# Mutating a nanobody against an archaeal helix-turn-helix protein

The starting design was a 124-residue nanobody modelled against a helix-turn-helix (HTH) domain-containing protein from a Candidatus Aenigmatarchaeota archaeon. All structures and binding effects were predicted computationally, and none was measured. Numbering is sequential along each chain and follows no antibody scheme.

Target sequence: MKNNFRERILELLKSRPDGLTILDISIQLRANRNTITKYIYELSGAGVINQRRIGVAKLCSLSKYARRDK

Starting nanobody: QVQLQESGGGLVQAGGSLRLSCAASGRTSSIKFIGWFRQAPGKEREFVATVIWNVSVVVYADFVKGRFTLSRDNAKNMVYLQMNSLKPEDTAVYYCGAQLSFSNVKNPSNVDYWGQGTQVTVSS

Modelled complex:
């Protein structure tokens, strides 16, 4: 049970193609904001998720070439 | 300490299909991504598709455009690449690669272990 935040983040973002902020993700997963930030940064560096700026907010979404494995 | 063995390559007519397999063994718990790259003669090895080990999210190269599907069987430590609507430009040696870091998956320099490759040849 130790660390499945990567899976939980990706499942949430799959259901929200319009994107979520780190704060939104931390609230929905009931997780520490700093912990979510760490994994968002990791997944973004790998190219699995994208972050885009809309005004002052940064929205996280799956990379356009990432999709759920069948 | 990770061994990868590809299979399933061959000769196929344009428009045809092939299914590539990659068997992973050894210290597979260290793998973060496992997937496929390809290399045509005189070209650099290029990213095709990869999956996060133990998470069902796949990243595809732009040129794939839905023609290839990467899947896995965790019970057998197998990763598959179903290639449909094959074109002559898909001709290459296809390599299974395992990456132990969360670095950019599209960069072959970040791959830690390679298989020996399997030839795919698509005739017009």
């Amino acid at each position: 049970m130790k660390n499945n935040f990567r899976e939980r983040i990706l499942e949430l973002l799959k259901s929200r193609p319009d994107g979520l902020t780190i704060l939104d993700i931390s609230i929905q997963l009931r997780a520490n904001r700093n912990t979510i930030t760490k994994y968002i940064y990791e997944l973004s560096g790998a190219g699995v998720i994208n972050q885009r700026r809309i005004g002052v907010a940064k929205l996280c979404s799956l990379s356009k070439y990432a999709r759920r494995d069948k | 300490q990770v061994q990868l063995q590809e299979s399933g390559g061959g000769l196929v007519q344009a428009g045809g299909s092939l299914r590539l397999s990659c068997a992973a063994s050894g210290r597979t718990s260290s793998i973060k991504f496992i997937g496929w790259f390809r290399q045509a003669p005189g070209k650099e090895r290029e990213f095709v598709a990869t999956v996060i080990w133990n998470v069902s999210v796949v990243v595809y190269a732009d040129f794939v455009k839905g023609r290839f599907t990467l899947s896995r069987d965790n019970a057998k430590n197998m990763v598959y690449l179903q290639m449909n609507s094959l074109k002559p430009e898909d001709t290459a040696v296809y390599y299974c690669g395992a990456q132990l870091s969360f670095s950019n998956v599209k960069n072959p320099s970040n791959v830690d272990y390679w298989g020996q490759g399997t030839q795919v040849t698509v005739s017009s």

The binder's CDR3 lay against the target's helices, with Phe102 on Arg6 and Glu42 and backbone hydrogen bonds to Gly45 and Ala46. Binder residues Phe33, Ile52 and Val59 surrounded target Val48, while Val55 and Val57 met target Glu7 and Leu10, respectively. CDR2 and the adjoining framework made backbone hydrogen bonds with the target's C-terminal loop.

Mutations below are all in the binder, and each round was compared with the current lead, initially the starting design.

## Round 1: Val55His, Ser56Asp, Phe102Lys

Together, these mutations were expected to hurt binding severely. No reliable complex emerged, so their effects on the contacts with target Glu7, Asp69, Arg6 and Glu42 could not be separated.

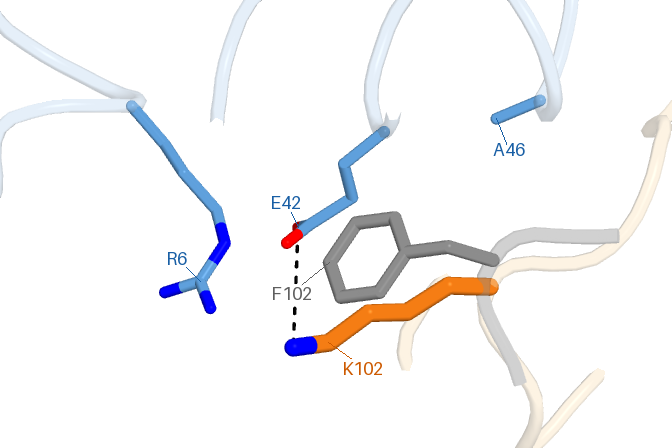
Phe102Lys is shown with target Arg6, Glu42 and Ala46, with the old side chain gray, the new one orange and target residues blue. Each close-up shows one of several predicted models, with close polar atoms joined by dashes; some don't hold up in repeat predictions, and the text doesn't count them.

## Round 2: Phe102Gln

Phe102Gln alone was expected to hurt greatly, and the placement of the binder was again uncertain. The phenyl ring had rested on target Arg6 and Glu42, whose side chains include nonpolar stretches. A flexible, polar amide probably could not replace that broad surface.

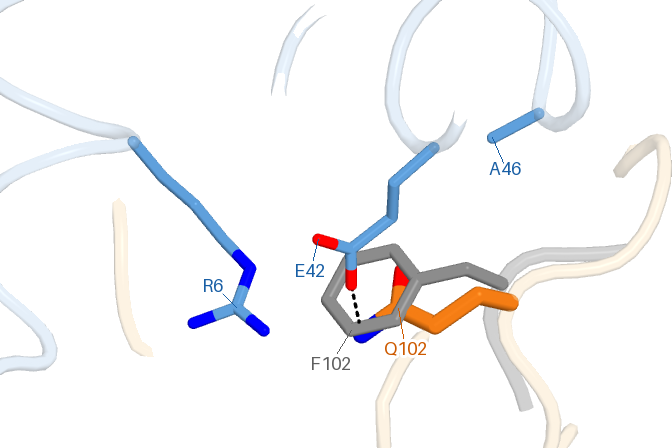
Phe102Gln is shown beside target Arg6, Glu42 and Ala46.

## Round 3: Lys106Asn

This CDR3 mutation was expected to help and gave a new lead. Lysine had only grazed target Tyr65, whereas asparagine lay against Ala66 and hydrogen-bonded to the Arg67 backbone. A short, neutral amide may suit this positively charged loop better.

The binder also shifted. Its Val57 moved from target Leu10 to Leu62, and Tyr60 gained a backbone bond to target Lys64, while CDR2 backbone bonds to Arg67 and Asp69 disappeared.

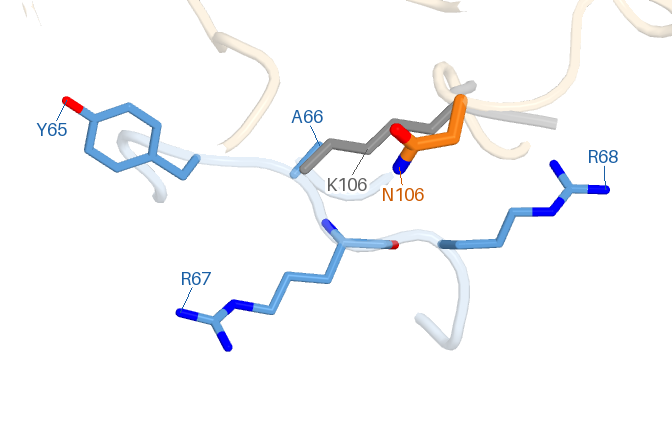
Lys106Asn is shown with target Tyr65, Ala66, Arg67 and Arg68.

## Round 4: Val55Gln, Asn106Gln

The pair was expected to hurt. Val55 had fitted against target Glu7, Leu10 and Glu11, with a backbone hydrogen bond to Lys14; in a shifted pose, Gln55 bonded to Asn4 instead. Gln106 lost asparagine's hold on target Ala66 and Arg67. Either loss could have been responsible.

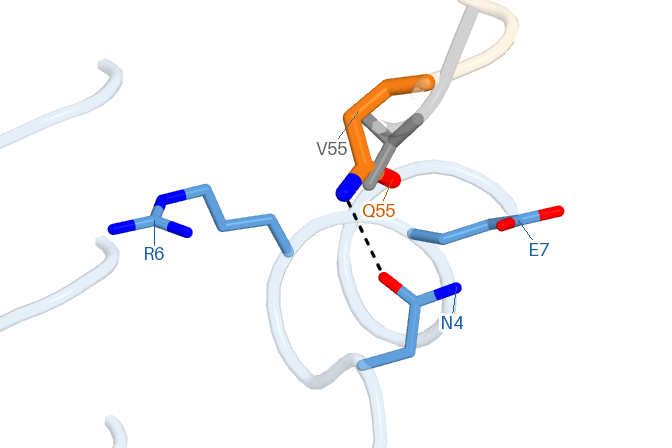
Val55Gln is shown near target Asn4, Arg6 and Glu7, with the old binder laid onto the new pose.

## Round 5: Phe102Trp, Val105Lys

These CDR3 mutations were expected to help, and both were carried forward. Tryptophan kept the phenylalanine's contacts with target Arg6, Glu42 and Leu43, and its larger ring also reached Leu10. Lys105 preserved the backbone bond to target Ala46, added a hydrogen bond to the Gly47 backbone and lay along Gly47 and Val48. Both plausibly filled out the interface, but neither was tested alone.

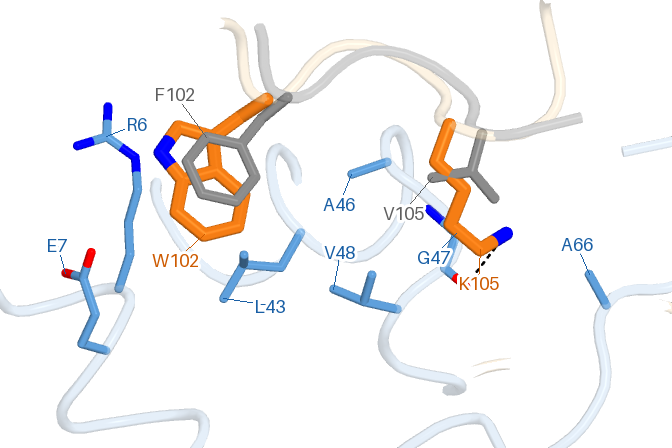
Phe102Trp and Val105Lys are shown with target residues including Arg6, Leu43, Ala46, Gly47 and Val48.

## Round 6: Ser103Thr

Ser103Thr was expected to make little difference and was not kept. Both side chains merely brushed target Ala46, so the extra methyl group apparently had little to engage.

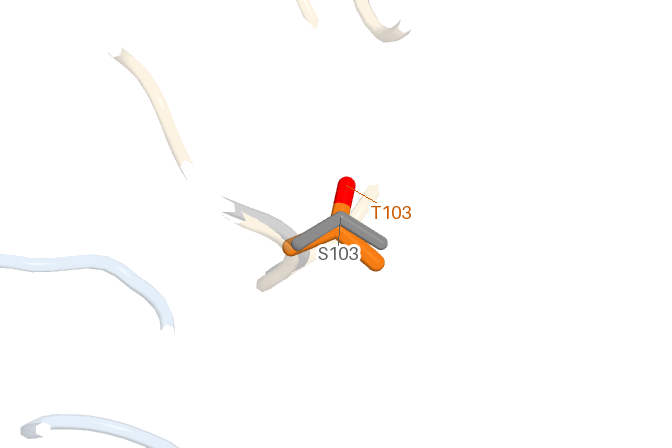
Ser103Thr is shown with no target residue close enough to be drawn.

## Round 7: Val55Asn, Ser56Lys, Trp102His

This combination was expected to hurt badly and yielded no dependable binding arrangement. Polar replacements for Val55 and Trp102 may have weakened packing around target Leu10. Lys56 could also have been repelled by nearby target Lys14.

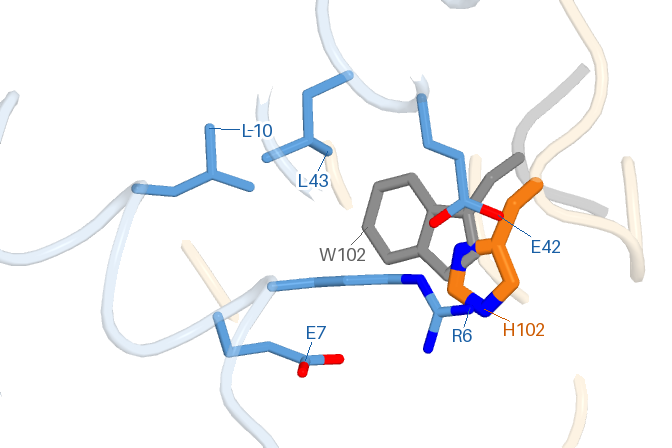
Trp102His is shown with target Arg6, Glu7, Leu10, Glu42 and Leu43, with the variant laid onto the earlier design's pose.

## Round 8: Trp102Tyr, Asn106Arg

The two mutations were expected to hurt substantially, and the complex could not be modelled with confidence. Tyrosine may have brought a hydroxyl into the greasy patch at target Leu10 and Leu43. Alternatively, arginine may have been unwelcome near target Lys70, which Asn106 contacted in the current lead.

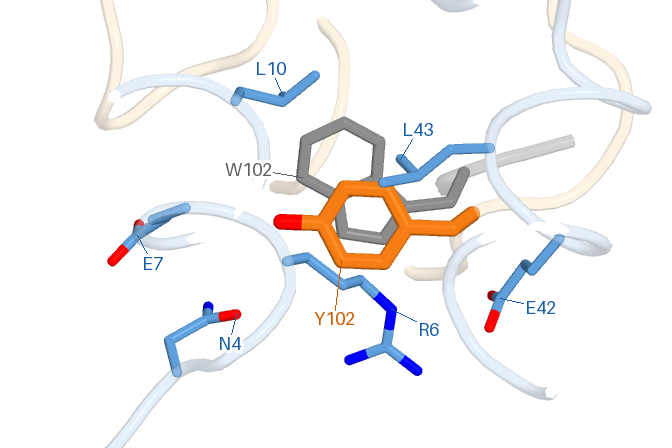
Trp102Tyr is shown among target residues including Arg6, Leu10, Glu42 and Leu43.

## Round 9: Phe33Leu, Ser103His, Asn104Asp

These changes were expected to hurt considerably. In CDR1, Leu33 scarcely reached target Val48, on which the phenylalanine had rested, and binder Lys105 also lost that contact. His103 and Asp104 stayed peripheral, near target Ala46. Poorer coverage of Val48 was a plausible cause, though an unproven one.

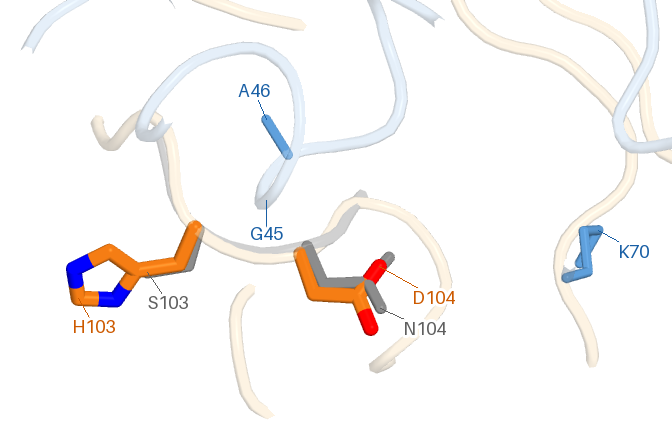
Asn104Asp and Ser103His are shown near target Gly45, Ala46 and Lys70.

## Round 10: Val59Tyr, Asn106His

Here the mutations were expected to hurt markedly. Tyr59 traded valine's contact with target Tyr65 for packing on Val48 and Ser63 and a hydrogen bond to the Val48 backbone. His106 touched target Ala66 but lost the bond to the Lys70 backbone, and binder Tyr60 lost its backbone bond to Lys64. The bulkier residues may have disturbed the pairing with this loop.

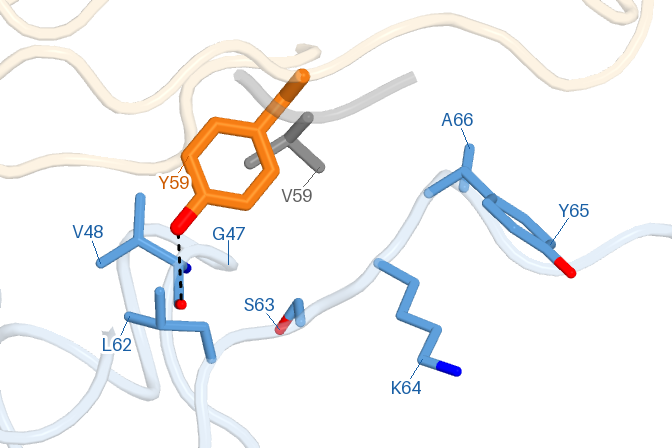
Val59Tyr is shown with target residues including Val48, Ser63, Lys64 and Tyr65.

## Round 11: Val57Thr, Val59Ala, Asn104Arg

This set was expected to hurt heavily, leaving the binder's position unresolved. Thr57 and Ala59 offered less nonpolar surface where the valines had met target Leu62 and Tyr65, and Arg104 added positive charge near target Lys70. Any of these might have mattered.

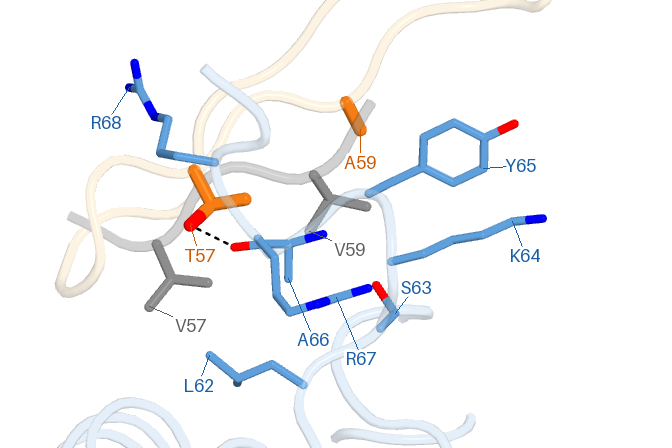
Val59Ala and Val57Thr are shown along target residues Leu62 through Arg68.

## Round 12: Val57Ile

With Val57Ile, binding was expected to stay about the same, so the current lead stood. Isoleucine retained target Leu62 and reached Leu10 and Lys14, while binder Lys105 lost its packing on Gly47. The added contacts brought no evident net gain.

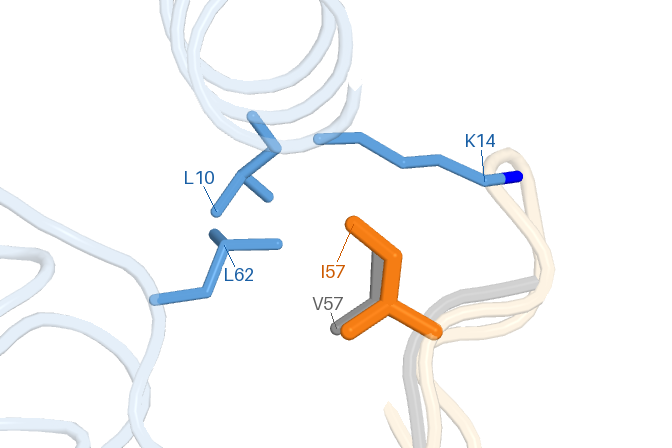
Val57Ile is shown with target Leu10, Lys14 and Leu62.

## Round 13: Ile52Val, Val55Thr

These CDR2 mutations were expected neither to help nor to hurt appreciably, and were set aside. Val52 kept target Leu10 but released Val48, and Thr55 retained only Glu7. New hydrogen bonds from binder Ser56 to target Glu11 and Lys14 may have offset the lost packing.

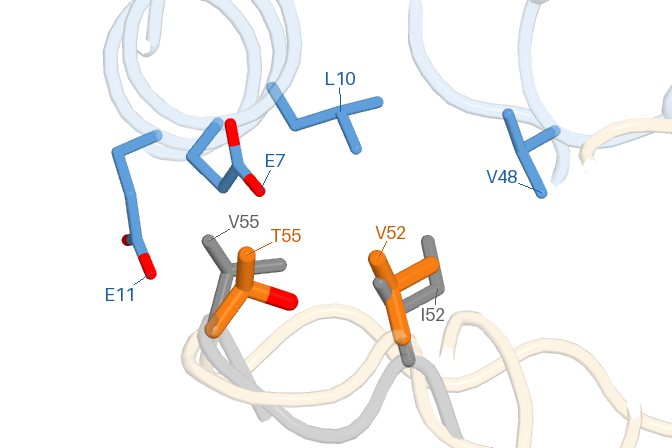
Val55Thr and Ile52Val are shown with target Glu7, Leu10, Glu11 and Val48.

## Round 14: Ile52Val, Ser56Asp, Val57Ile

The combination was expected to help and became the current lead. Val52 loosened its contact with target Leu10 and Val48, while Ile57 spanned Leu10, Lys14 and Leu62. Binder Trp102 additionally met target Glu7. Asp56 had no persistent partner, although its charge may have complemented nearby target Lys14. Since Val57Ile alone had been neutral, the contacts did not clearly explain the gain.

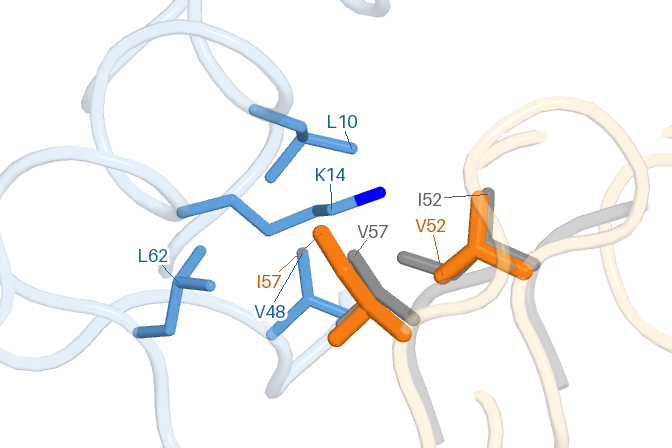
Val57Ile and Ile52Val are shown with target Leu10, Lys14, Val48 and Leu62.

## Round 15: Ile57Val

The reversion was expected to leave binding essentially unchanged, and Ile57 was retained. Valine held target Lys14 and Leu62 but lost Leu10, which binder Val52 then covered. This suggested that the previous gain depended more on Val52, Asp56 or both.

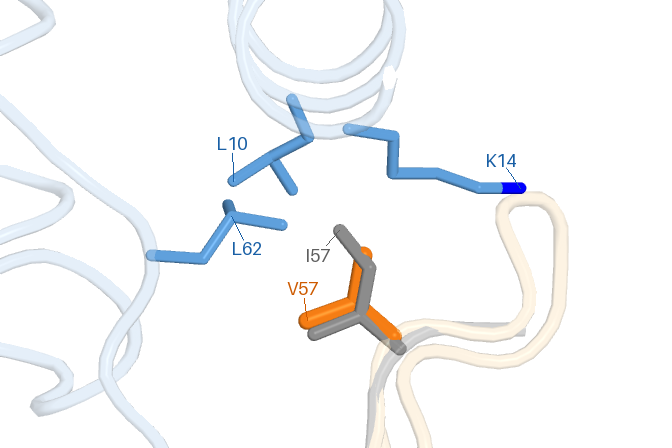
Ile57Val is shown beside target Leu10, Lys14 and Leu62.

## Round 16: Phe33Tyr, Asn54Asp, Asn104Leu

These mutations were expected to hurt sharply, and no trustworthy complex was obtained. Asn54 had hydrogen-bonded to target Glu7, which aspartate would probably repel. Tyr33 also added a hydroxyl near nonpolar target Ala46 and Val48, while Leu104 altered a marginal contact. The cause was not isolated.

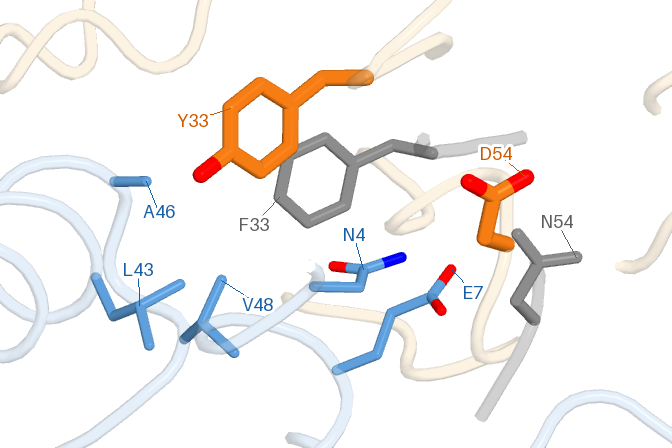
Asn54Asp and Phe33Tyr are shown with target residues including Glu7, Ala46 and Val48.

## Round 17: Val52Leu, Val55Trp

The two substitutions were expected to hurt a great deal. Leu52 packed against target Val48 and Trp55 against Glu7 and Leu10, but position 55 lost Glu11 and Lys14. The binder shifted, separating its Asn54 from Glu7 and its Ile57 from Leu10. The extra bulk probably prevented CDR2 from seating closely.

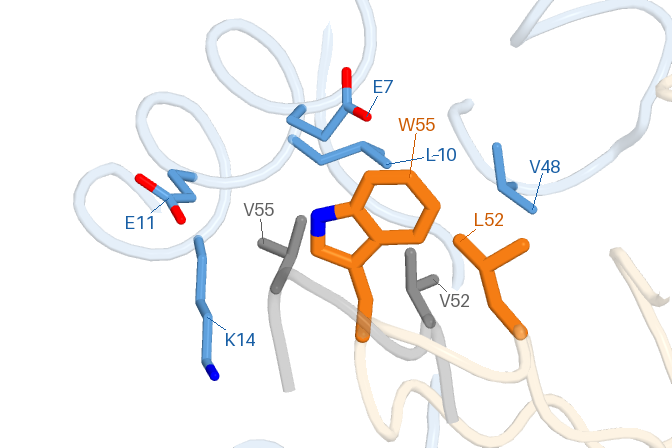
Val55Trp and Val52Leu are shown with target Glu7, Leu10, Glu11, Lys14 and Val48.

## The best design

The round 14 design was the best overall, with a confidently modelled interface and far better predicted binding than the start. It carried Ile52Val, Ser56Asp, Val57Ile, Phe102Trp, Val105Lys and Lys106Asn. In its framework, Glu46 formed a salt bridge with target Arg68, although Arg38 placed a like charge nearby.

Final nanobody: QVQLQESGGGLVQAGGSLRLSCAASGRTSSIKFIGWFRQAPGKEREFVATVVWNVDIVVYADFVKGRFTLSRDNAKNMVYLQMNSLKPEDTAVYYCGAQLSWSNKNNPSNVDYWGQGTQVTVSS

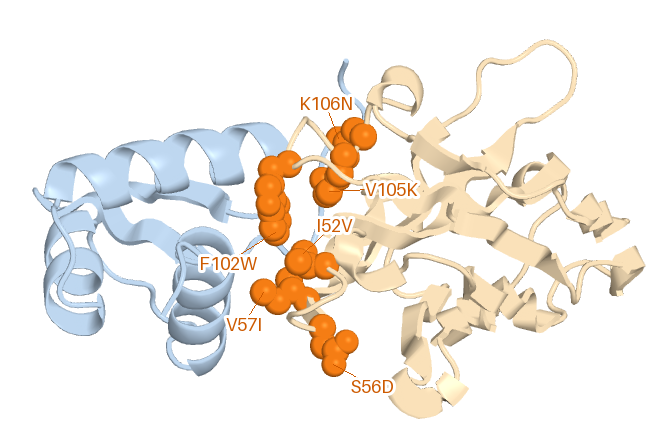
The final complex is shown with the target pale blue, the binder pale orange and side chains that differ from the start as orange spheres.

## What this target wants from a binder

The predictions favored a large, mostly nonpolar aromatic at binder position 102, with tryptophan covering target Arg6, Glu7, Leu10, Glu42 and Leu43. The best design also kept Phe33 over target Ala46 and Val48, and neutral Asn54 against Glu7. In CDR2, compact branched residues were favored: valine at 55 on the Glu7–Lys14 helix, valine or isoleucine at 57 on Leu62, and valine at 59 by Tyr65. Val52 and Asp56 were favored only as part of a combination.

The target's backbone supplied the other anchors: Ala46 and Gly47 for binder Lys105, and the C-terminal loop for Tyr60, Asp62 and the short amide of Asn106.

The predictions argued most directly against glutamine at 102. With less certainty, because the mutations came in groups, they disfavored other polar residues there, added bulk at 52, 55, 59 or 106, replacement of Phe33, and like charges facing target Glu7 or the basic loop.